Side-chain replacements in a nanobody against a cyanobacterial nucleotidyltransferase domain protein

The starting design is a nanobody whose three binding loops, CDR1 to CDR3, sit against a nucleotidyltransferase domain-containing protein from Cyanobacteriota. All structures and binding effects described here are predicted, and none was measured.

Target sequence: MPSTQPRRKLLTILTPLREYLQQEYQERLDRIILFGSHARDEATDTSDIDVLIVLEDPVNASEELRRTSQFIAQLCLDHNLLISRLFMGRSRFETENSPLLRNIRSDGIVL

Starting design: QVQLQESGGGLVQPGGSLRLSCAASGFTLSGYLMSWVRQAPEKGLEWVSTIGVLAGVTYYKDSVKGRFTVSRDNAKNTLYLQMNSLKPEDAAQYYCARVFFFNIRTGNPDIDLRGQGTQVTVSS

Backbone model:
Amino acid sequence: MPSTQPRRKLLTILTPLREYLQQEYQERLDRIILFGSHARDEATDTSDIDVLIVLEDPVNASEELRRTSQFIAQLCLDHNLLISRLFMGRSRFETENSPLLRNIRSDGIVL
Amino acid sequence: QVQLQESGGGLVQPGGSLRLSCAASGFTLSGYLMSWVRQAPEKGLEWVSTIGVLAGVTYYKDSVKGRFTVSRDNAKNTLYLQMNSLKPEDAAQYYCARVFFFNIRTGNPDIDLRGQGTQVTVSS
Repeated sequence: MPSTQPRRKLLTILTPLREYLQQEYQERLDRIILFGSHARDEATDTSDIDVLIVLEDPVNASEELRRTSQFIAQLCLDHNLLISRLFMGRSRFETENSPLLRNIRSDGIVL
Repeated sequence: QVQLQESGGGLVQPGGSLRLSCAASGFTLSGYLMSWVRQAPEKGLEWVSTIGVLAGVTYYKDSVKGRFTVSRDNAKNTLYLQMNSLKPEDAAQYYCARVFFFNIRTGNPDIDLRGQGTQVTVSS
């Protein structure tokens, strides 16, 4: 039985997020990757949902944070949770050798 | 009616090739993660390959990497698995699956929808 209450709850949050991002970015959307405690099965009820949003280059992260802020805020309020999002371009995601990106590339959950 | 229908299986000799097809109806394939999984006798369900949303980044189980290629034709709303250099251990019922999320570390997809499957038999 792969379905559980925590996984079902996570899907009710992540499905509308994915649909919103697909609609907003369309072909520009490269990948959405869940990371952090939720990707490691270490999450608690109070854990933030950490997502990396990879877009086709070029990417201005501040612009994309602003563009998505109203949707994310409403989603967080509707489900009483926190979503922490990072934006970056495909080139940076594929080439940057930081501990964070190495962990995401090896342990992330693709949506 | 949301459906996946696999085809293209059959009997092949070791070293041979097959191309599996998976026709989707009721939804657009490129909007979802799609996986190929397989089940052999006396074994559980085994992940084979995944293709990503829109941009189509691909992932493969190590034992099939270099031999199998997953691809998608968006105009035909069809997923493919090209299988080359087939081995007896590749014999299985192959399923096309729509997936909510895919765990990079374990290879395990979270399957939402699966077809009926198509049988691949590799004769000695």

Numbering is sequential along each chain and follows no antibody scheme. In CDR1, the Gly31 backbone hydrogen-bonds to target Gln22, and Leu33 rests on target Val110 and Leu111. CDR2 meets target Gln22, Gln26, Arg31 and Val110. In CDR3, Phe100 and Phe101 lie against target Leu11, while Phe102 and Ile104 pair backbone to backbone with target Val110 and Gly108, respectively.

The first variant has lysine in place of Ala55 and tyrosine in place of Ile104, and it ranks far worse than the start. Ala55 only brushes the target, whereas Ile104 nestles against target Arg105, Ser106, Gly108 and Val110. Tyrosine may be too bulky there, but the variant has no reliable docked structure, and the replacements cannot be judged separately.

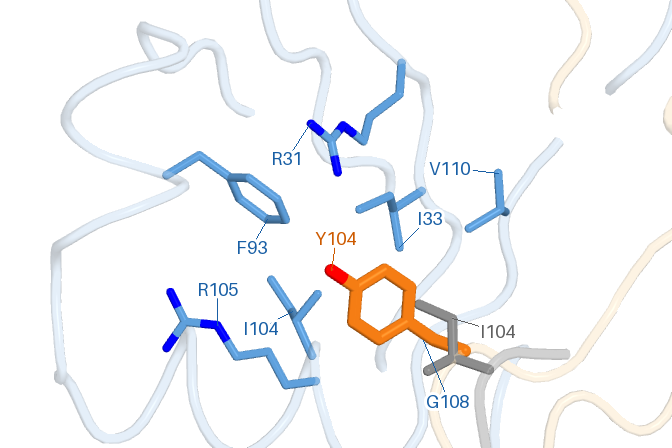
Tyrosine (orange) in place of binder Ile104 (gray), with target residues including Arg105, Gly108 and Val110 in blue. Throughout, dashed lines are the polar contacts of just the one model drawn; some don't hold up in repeat predictions, and the text doesn't count them.

Tyrosine in place of both Ile104 and Asp110 greatly reduces predicted binding. Asp110 originally just grazes target Arg7 and Leu11, and the altered nanobody cannot be placed with confidence. Suspicion falls on Tyr104, shared with the previous variant, although it is never tested alone.

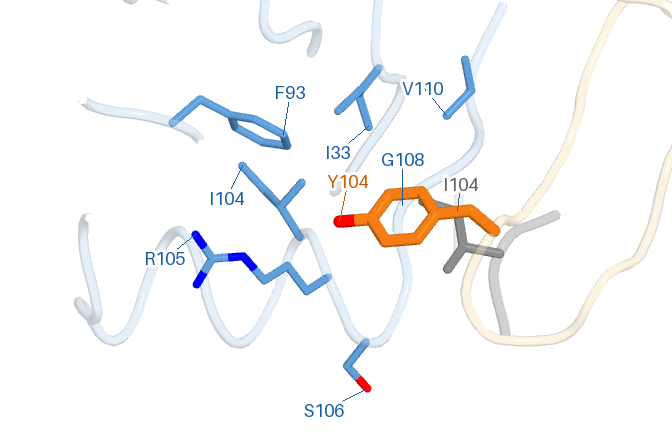
Tyrosine in place of binder Ile104, with target Arg105, Ser106, Gly108 and Val110.

Valine in place of Leu33 is predicted to be strongly deleterious, and no convincing complex emerges. Valine is hydrophobic too, but it is shorter and branches next to the backbone, so it may fail to reach target Val110 and Leu111 as leucine does.

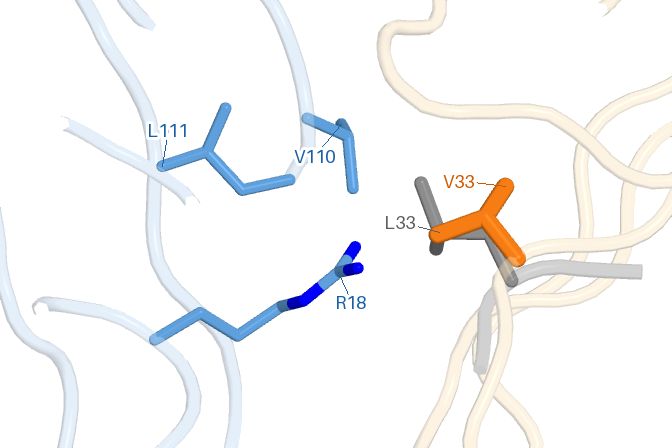
Valine in place of binder Leu33, with target Arg18, Val110 and Leu111.

With aspartate in place of Gly31, predicted binding is essentially unchanged. The hydrogen bond to target Gln22 survives, probably because it uses the backbone and asks little of the side chain.

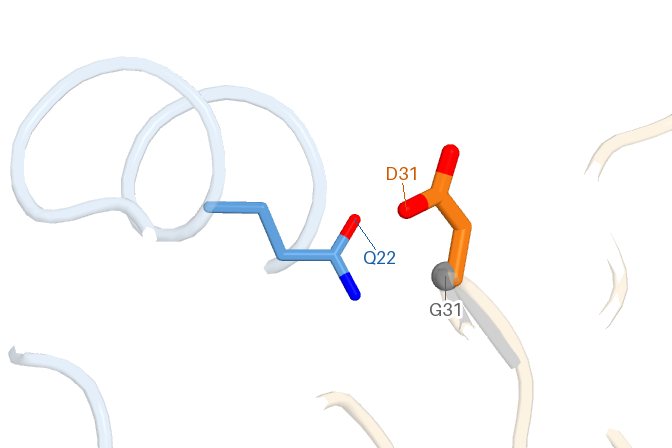
Aspartate in place of binder Gly31, beside target Gln22.

Tryptophan in place of Asp110 is predicted to be neutral. Its large ring lies against target Arg7 and Leu11, which aspartate hardly reaches, yet the added contact brings no evident gain. The start remains the best design so far.

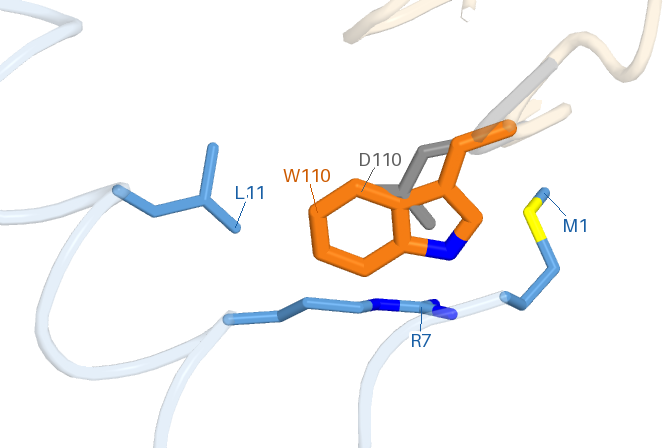
Tryptophan in place of binder Asp110, with target Met1, Arg7 and Leu11.

A variant with serine in place of Val53 and lysine in place of Arg105 ranks better. Serine gives up most of valine's contact with target Gln22. Lysine still leans on target Asp107 and adds a backbone-to-backbone hydrogen bond with target Ser106. That extended pairing could explain the gain, though either replacement may be responsible. Both are carried forward in the best design so far.

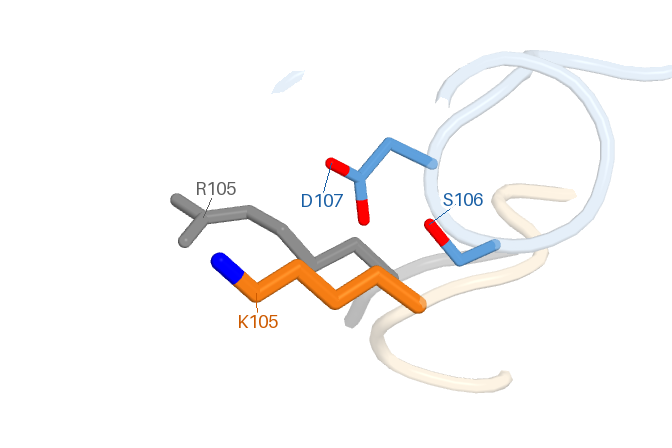
Lysine in place of binder Arg105, with target Ser106 and Asp107.

Adding serine in place of Asn103 improves predicted binding. In this background, both residues only skim target Gly108 and Ile109, but elsewhere binder Asp110 gains a salt bridge with target Arg8. The benefit may be indirect, with the smaller side chain letting CDR3 settle differently. Ser103 is kept.

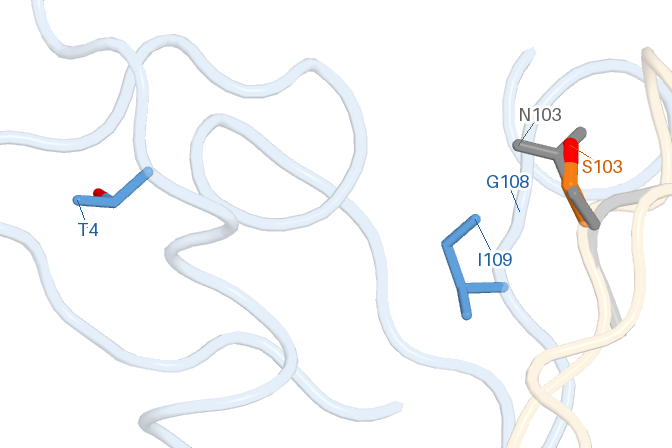
Serine in place of binder Asn103, with target Thr4, Gly108 and Ile109.

Proline in place of Phe102 makes the design far less likely to bind, by the model, and leaves its position on the target uncertain. Phe102 engages target Val110 through both packing and a backbone hydrogen bond. Proline has no aromatic ring or amide hydrogen and constrains the chain, so it could disrupt either interaction.

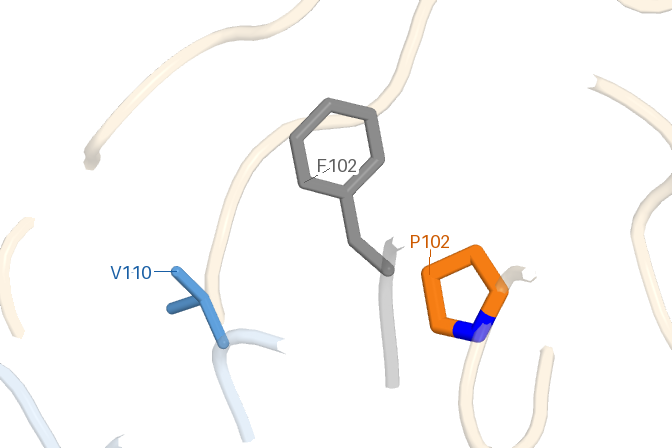
Proline in place of binder Phe102, beside target Val110.

With proline in place of Ala55, the design ranks worse. Alanine rests on target Asp30 in the best design so far, whereas proline makes no lasting contact. Binder Leu54 shifts from target Gln22 toward Glu27 and Asp30, and the salt bridge to target Arg8 disappears. This suggests that stiffening CDR2 disturbs how the whole nanobody sits.

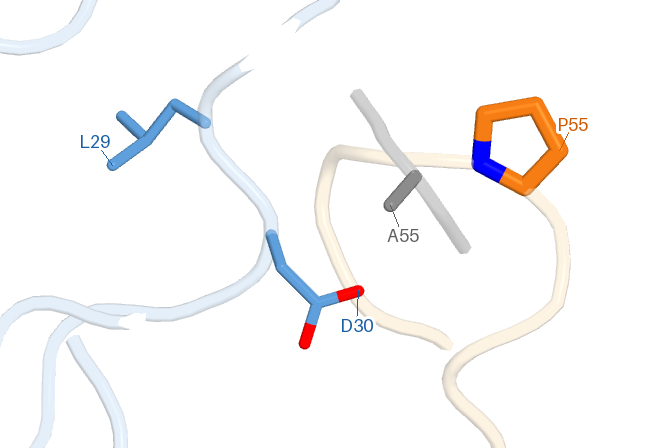
Proline in place of binder Ala55, with target Leu29 and Asp30.

Arginine in place of Leu54, together with tryptophan in place of Asp110, leaves predicted binding about the same. Arginine trades leucine's contacts with target Gln22 and Gln26 for target Asp30, which binder Ala55 no longer rests on. Tryptophan exchanges the salt bridge to target Arg8 for packing against target Ser3 and Leu11. Gains and losses may cancel, and neither replacement is kept.

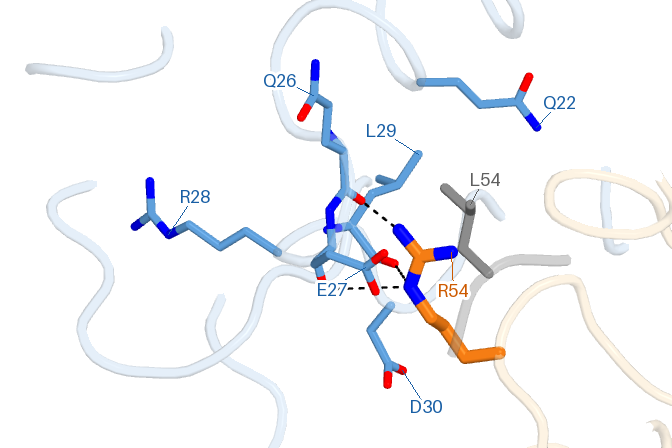
Arginine in place of binder Leu54, with target Gln22, Gln26, Glu27 and Asp30.

Aspartate in place of Ser103 ranks about level with the best design so far. It forms a salt bridge with target Arg7 and sits closer against target Ile109, while binder Ile104 loses contact with target Arg105. The charge pair may only repay that loss and the cost of shedding water. Serine stays.

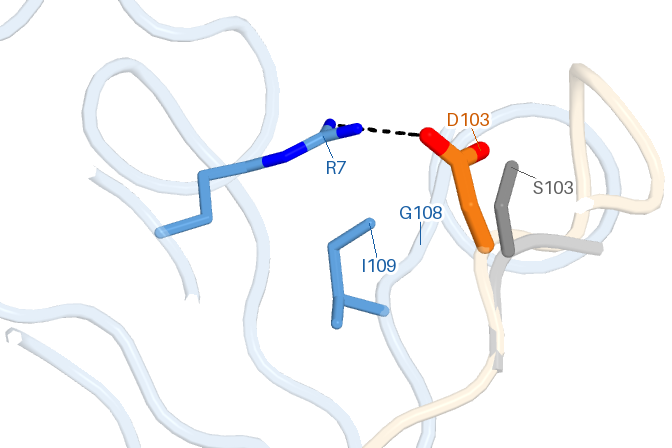
Aspartate in place of binder Ser103, with target Arg7, Gly108 and Ile109.

Glutamate in place of Phe101 is predicted to be deleterious. The phenyl ring lies among target Arg7, Leu11, Ile109 and Leu111; glutamate makes a salt bridge with that arginine but no longer reaches Leu111. Binder Phe100 also loses target Leu11, and binder Ile104 loses target Ser106. New hydrogen bonds to target Arg18 and Arg31 do not compensate, suggesting that this largely nonpolar patch prefers a hydrophobic cover.

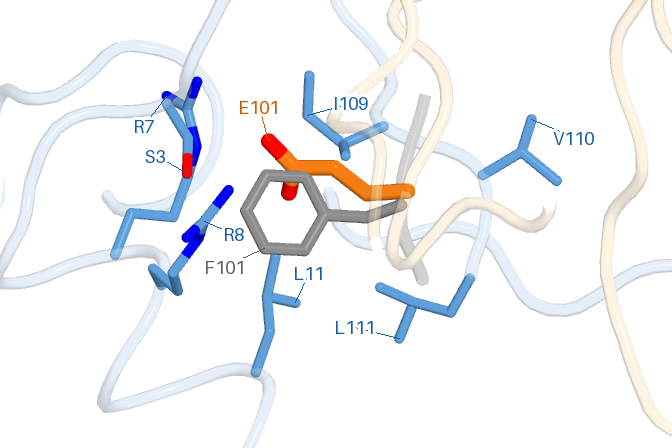
Glutamate in place of binder Phe101, with target Arg7, Leu11, Ile109 and Leu111.

Alanine in place of Gly31 is predicted to be neutral and is not kept. As with aspartate, the backbone bond to target Gln22 persists. Binder Tyr59 gains a hydrogen bond to target Arg31, without apparent benefit.

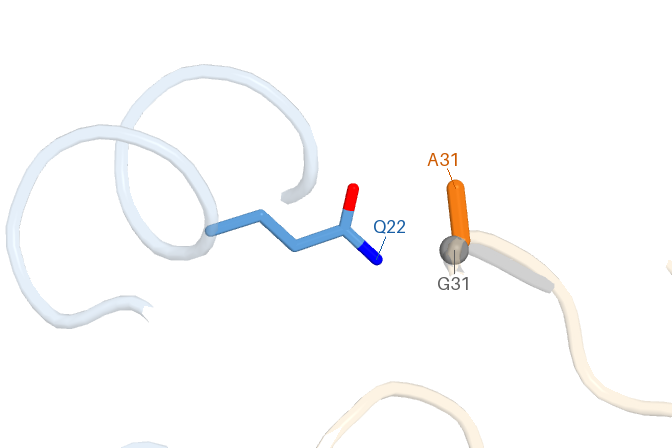
Alanine in place of binder Gly31, beside target Gln22.

With glycine in place of Lys105, the design is more likely to bind, by the model, and becomes the best design so far. Contact with target Asp107 goes, the backbone bond to target Ser106 remains, and binder Tyr59 hydrogen-bonds to target Arg31. That last bond also appears in the neutral Ala31 variant, so it is a doubtful explanation on its own. Glycine may instead let the loop pair with less strain.

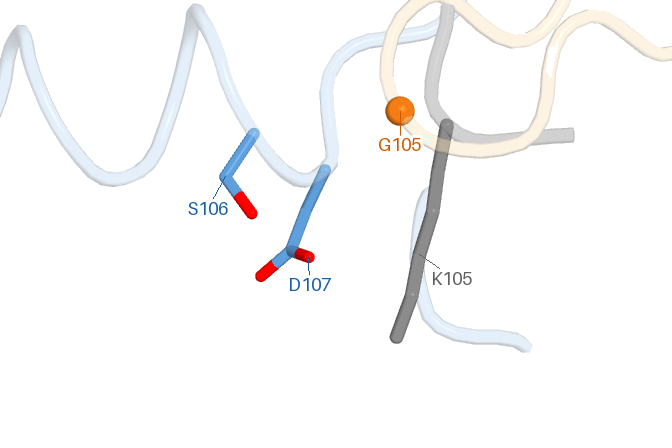
Glycine in place of binder Lys105, with target Ser106 and Asp107.

Asparagine in place of both Gly31 and Asp110 reduces predicted binding. Asn31 preserves the backbone bond to target Gln22, but uncharged Asn110 loses the salt bridge to target Arg8 and only brushes the target's N-terminus. Binder Phe100 and Ile111 lose their contacts with that arginine as well. Since position 31 tolerates other side chains, position 110 is the likelier cause. Tryptophan there may have offered compensating packing that asparagine cannot.

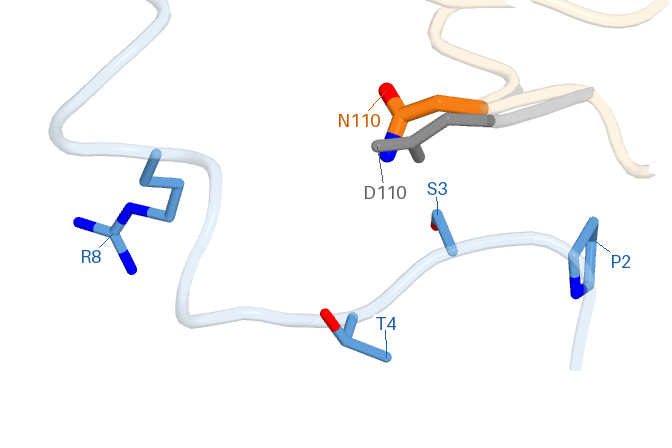
Asparagine in place of binder Asp110, with target Pro2, Ser3, Thr4 and Arg8.

A variant combining arginine in place of Leu54 with glutamine in place of Ile111 ranks worse. Arginine finds a salt bridge with target Glu27 but abandons leucine's packing against target Gln22, Gln26 and Leu29. Glutamine loses the backbone hydrogen bond to target Arg8. Binder Phe100 also leaves that arginine, and binder Ser53 loses the hydrogen bond it has by now formed with target Gln22. Both loops seem to loosen, so neither replacement can be singled out.

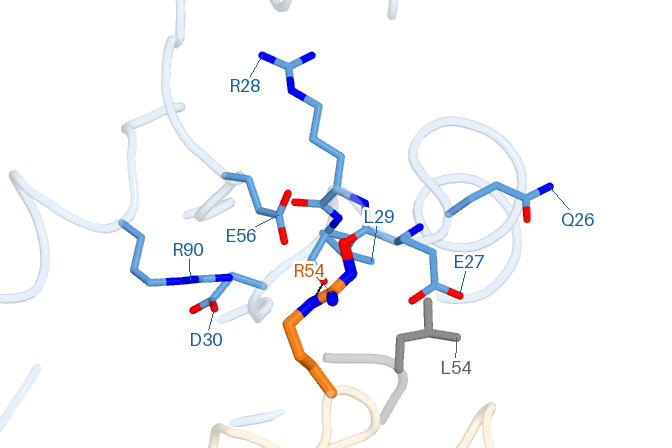
Arginine in place of binder Leu54, with target Gln26, Glu27, Leu29 and Asp30.

Phenylalanine in place of Leu33 ranks far worse, with no dependable bound arrangement. Its ring may crowd target Val110 and Leu111. Taken with the valine result, this suggests that the site selects for size and shape as well as hydrophobicity.

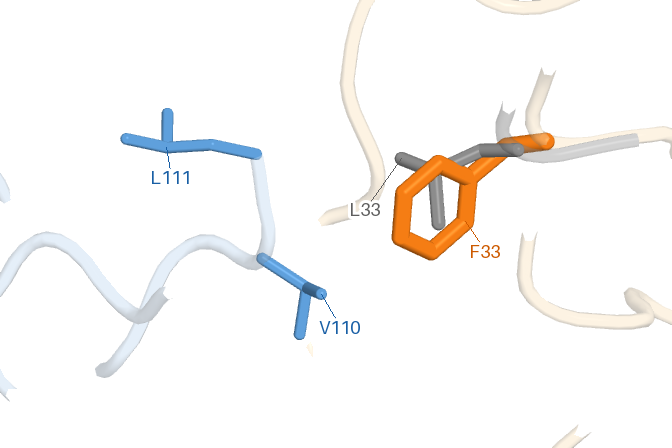
Phenylalanine in place of binder Leu33, with target Val110 and Leu111.

The best design overall has serine in place of Val53, serine in place of Asn103 and glycine in place of Arg105. It ranks far better than the start, and its interface is predicted with confidence.

Final design: QVQLQESGGGLVQPGGSLRLSCAASGFTLSGYLMSWVRQAPEKGLEWVSTIGSLAGVTYYKDSVKGRFTVSRDNAKNTLYLQMNSLKPEDAAQYYCARVFFFSIGTGNPDIDLRGQGTQVTVSS

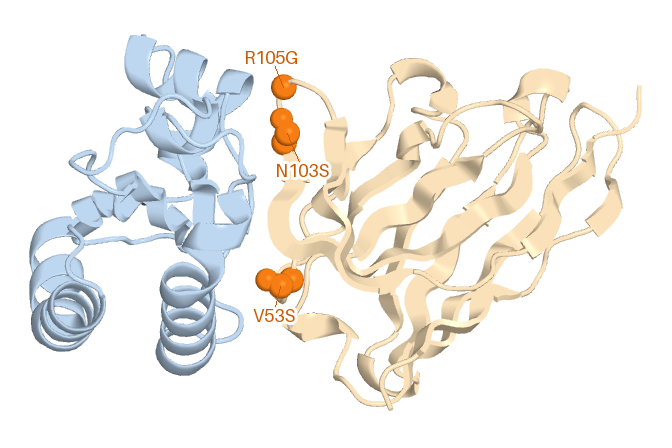
The final complex, with the target in pale blue, the binder in pale orange and the side chains that differ from the start as orange spheres.

The predictions favor a binder that fits hydrophobic side chains closely against this target's C-terminal stretch and nearby Leu11. On the binder, that means leucine at 33, phenylalanine at 101 and 102, and probably isoleucine at 104. Binder positions 102, 104 and 105 supply backbone hydrogen bonds to target Val110, Gly108 and Ser106, and small residues suit this loop, with serine or aspartate at 103 and glycine at 105.

Around that core, the favored design sets Ser53, Leu54 and Ala55 against the target from Gln22 to Asp30. It pairs Asp110 with target Arg8, although tryptophan is tolerated there, and binder position 31 accepts glycine, alanine or aspartate. The predictions argue against proline at 55 or 102, resizing Leu33 and, less certainly, tyrosine at 104 or asparagine at 110. They also discourage giving up well-fitted hydrophobic packing, as at Phe101, for a new salt bridge.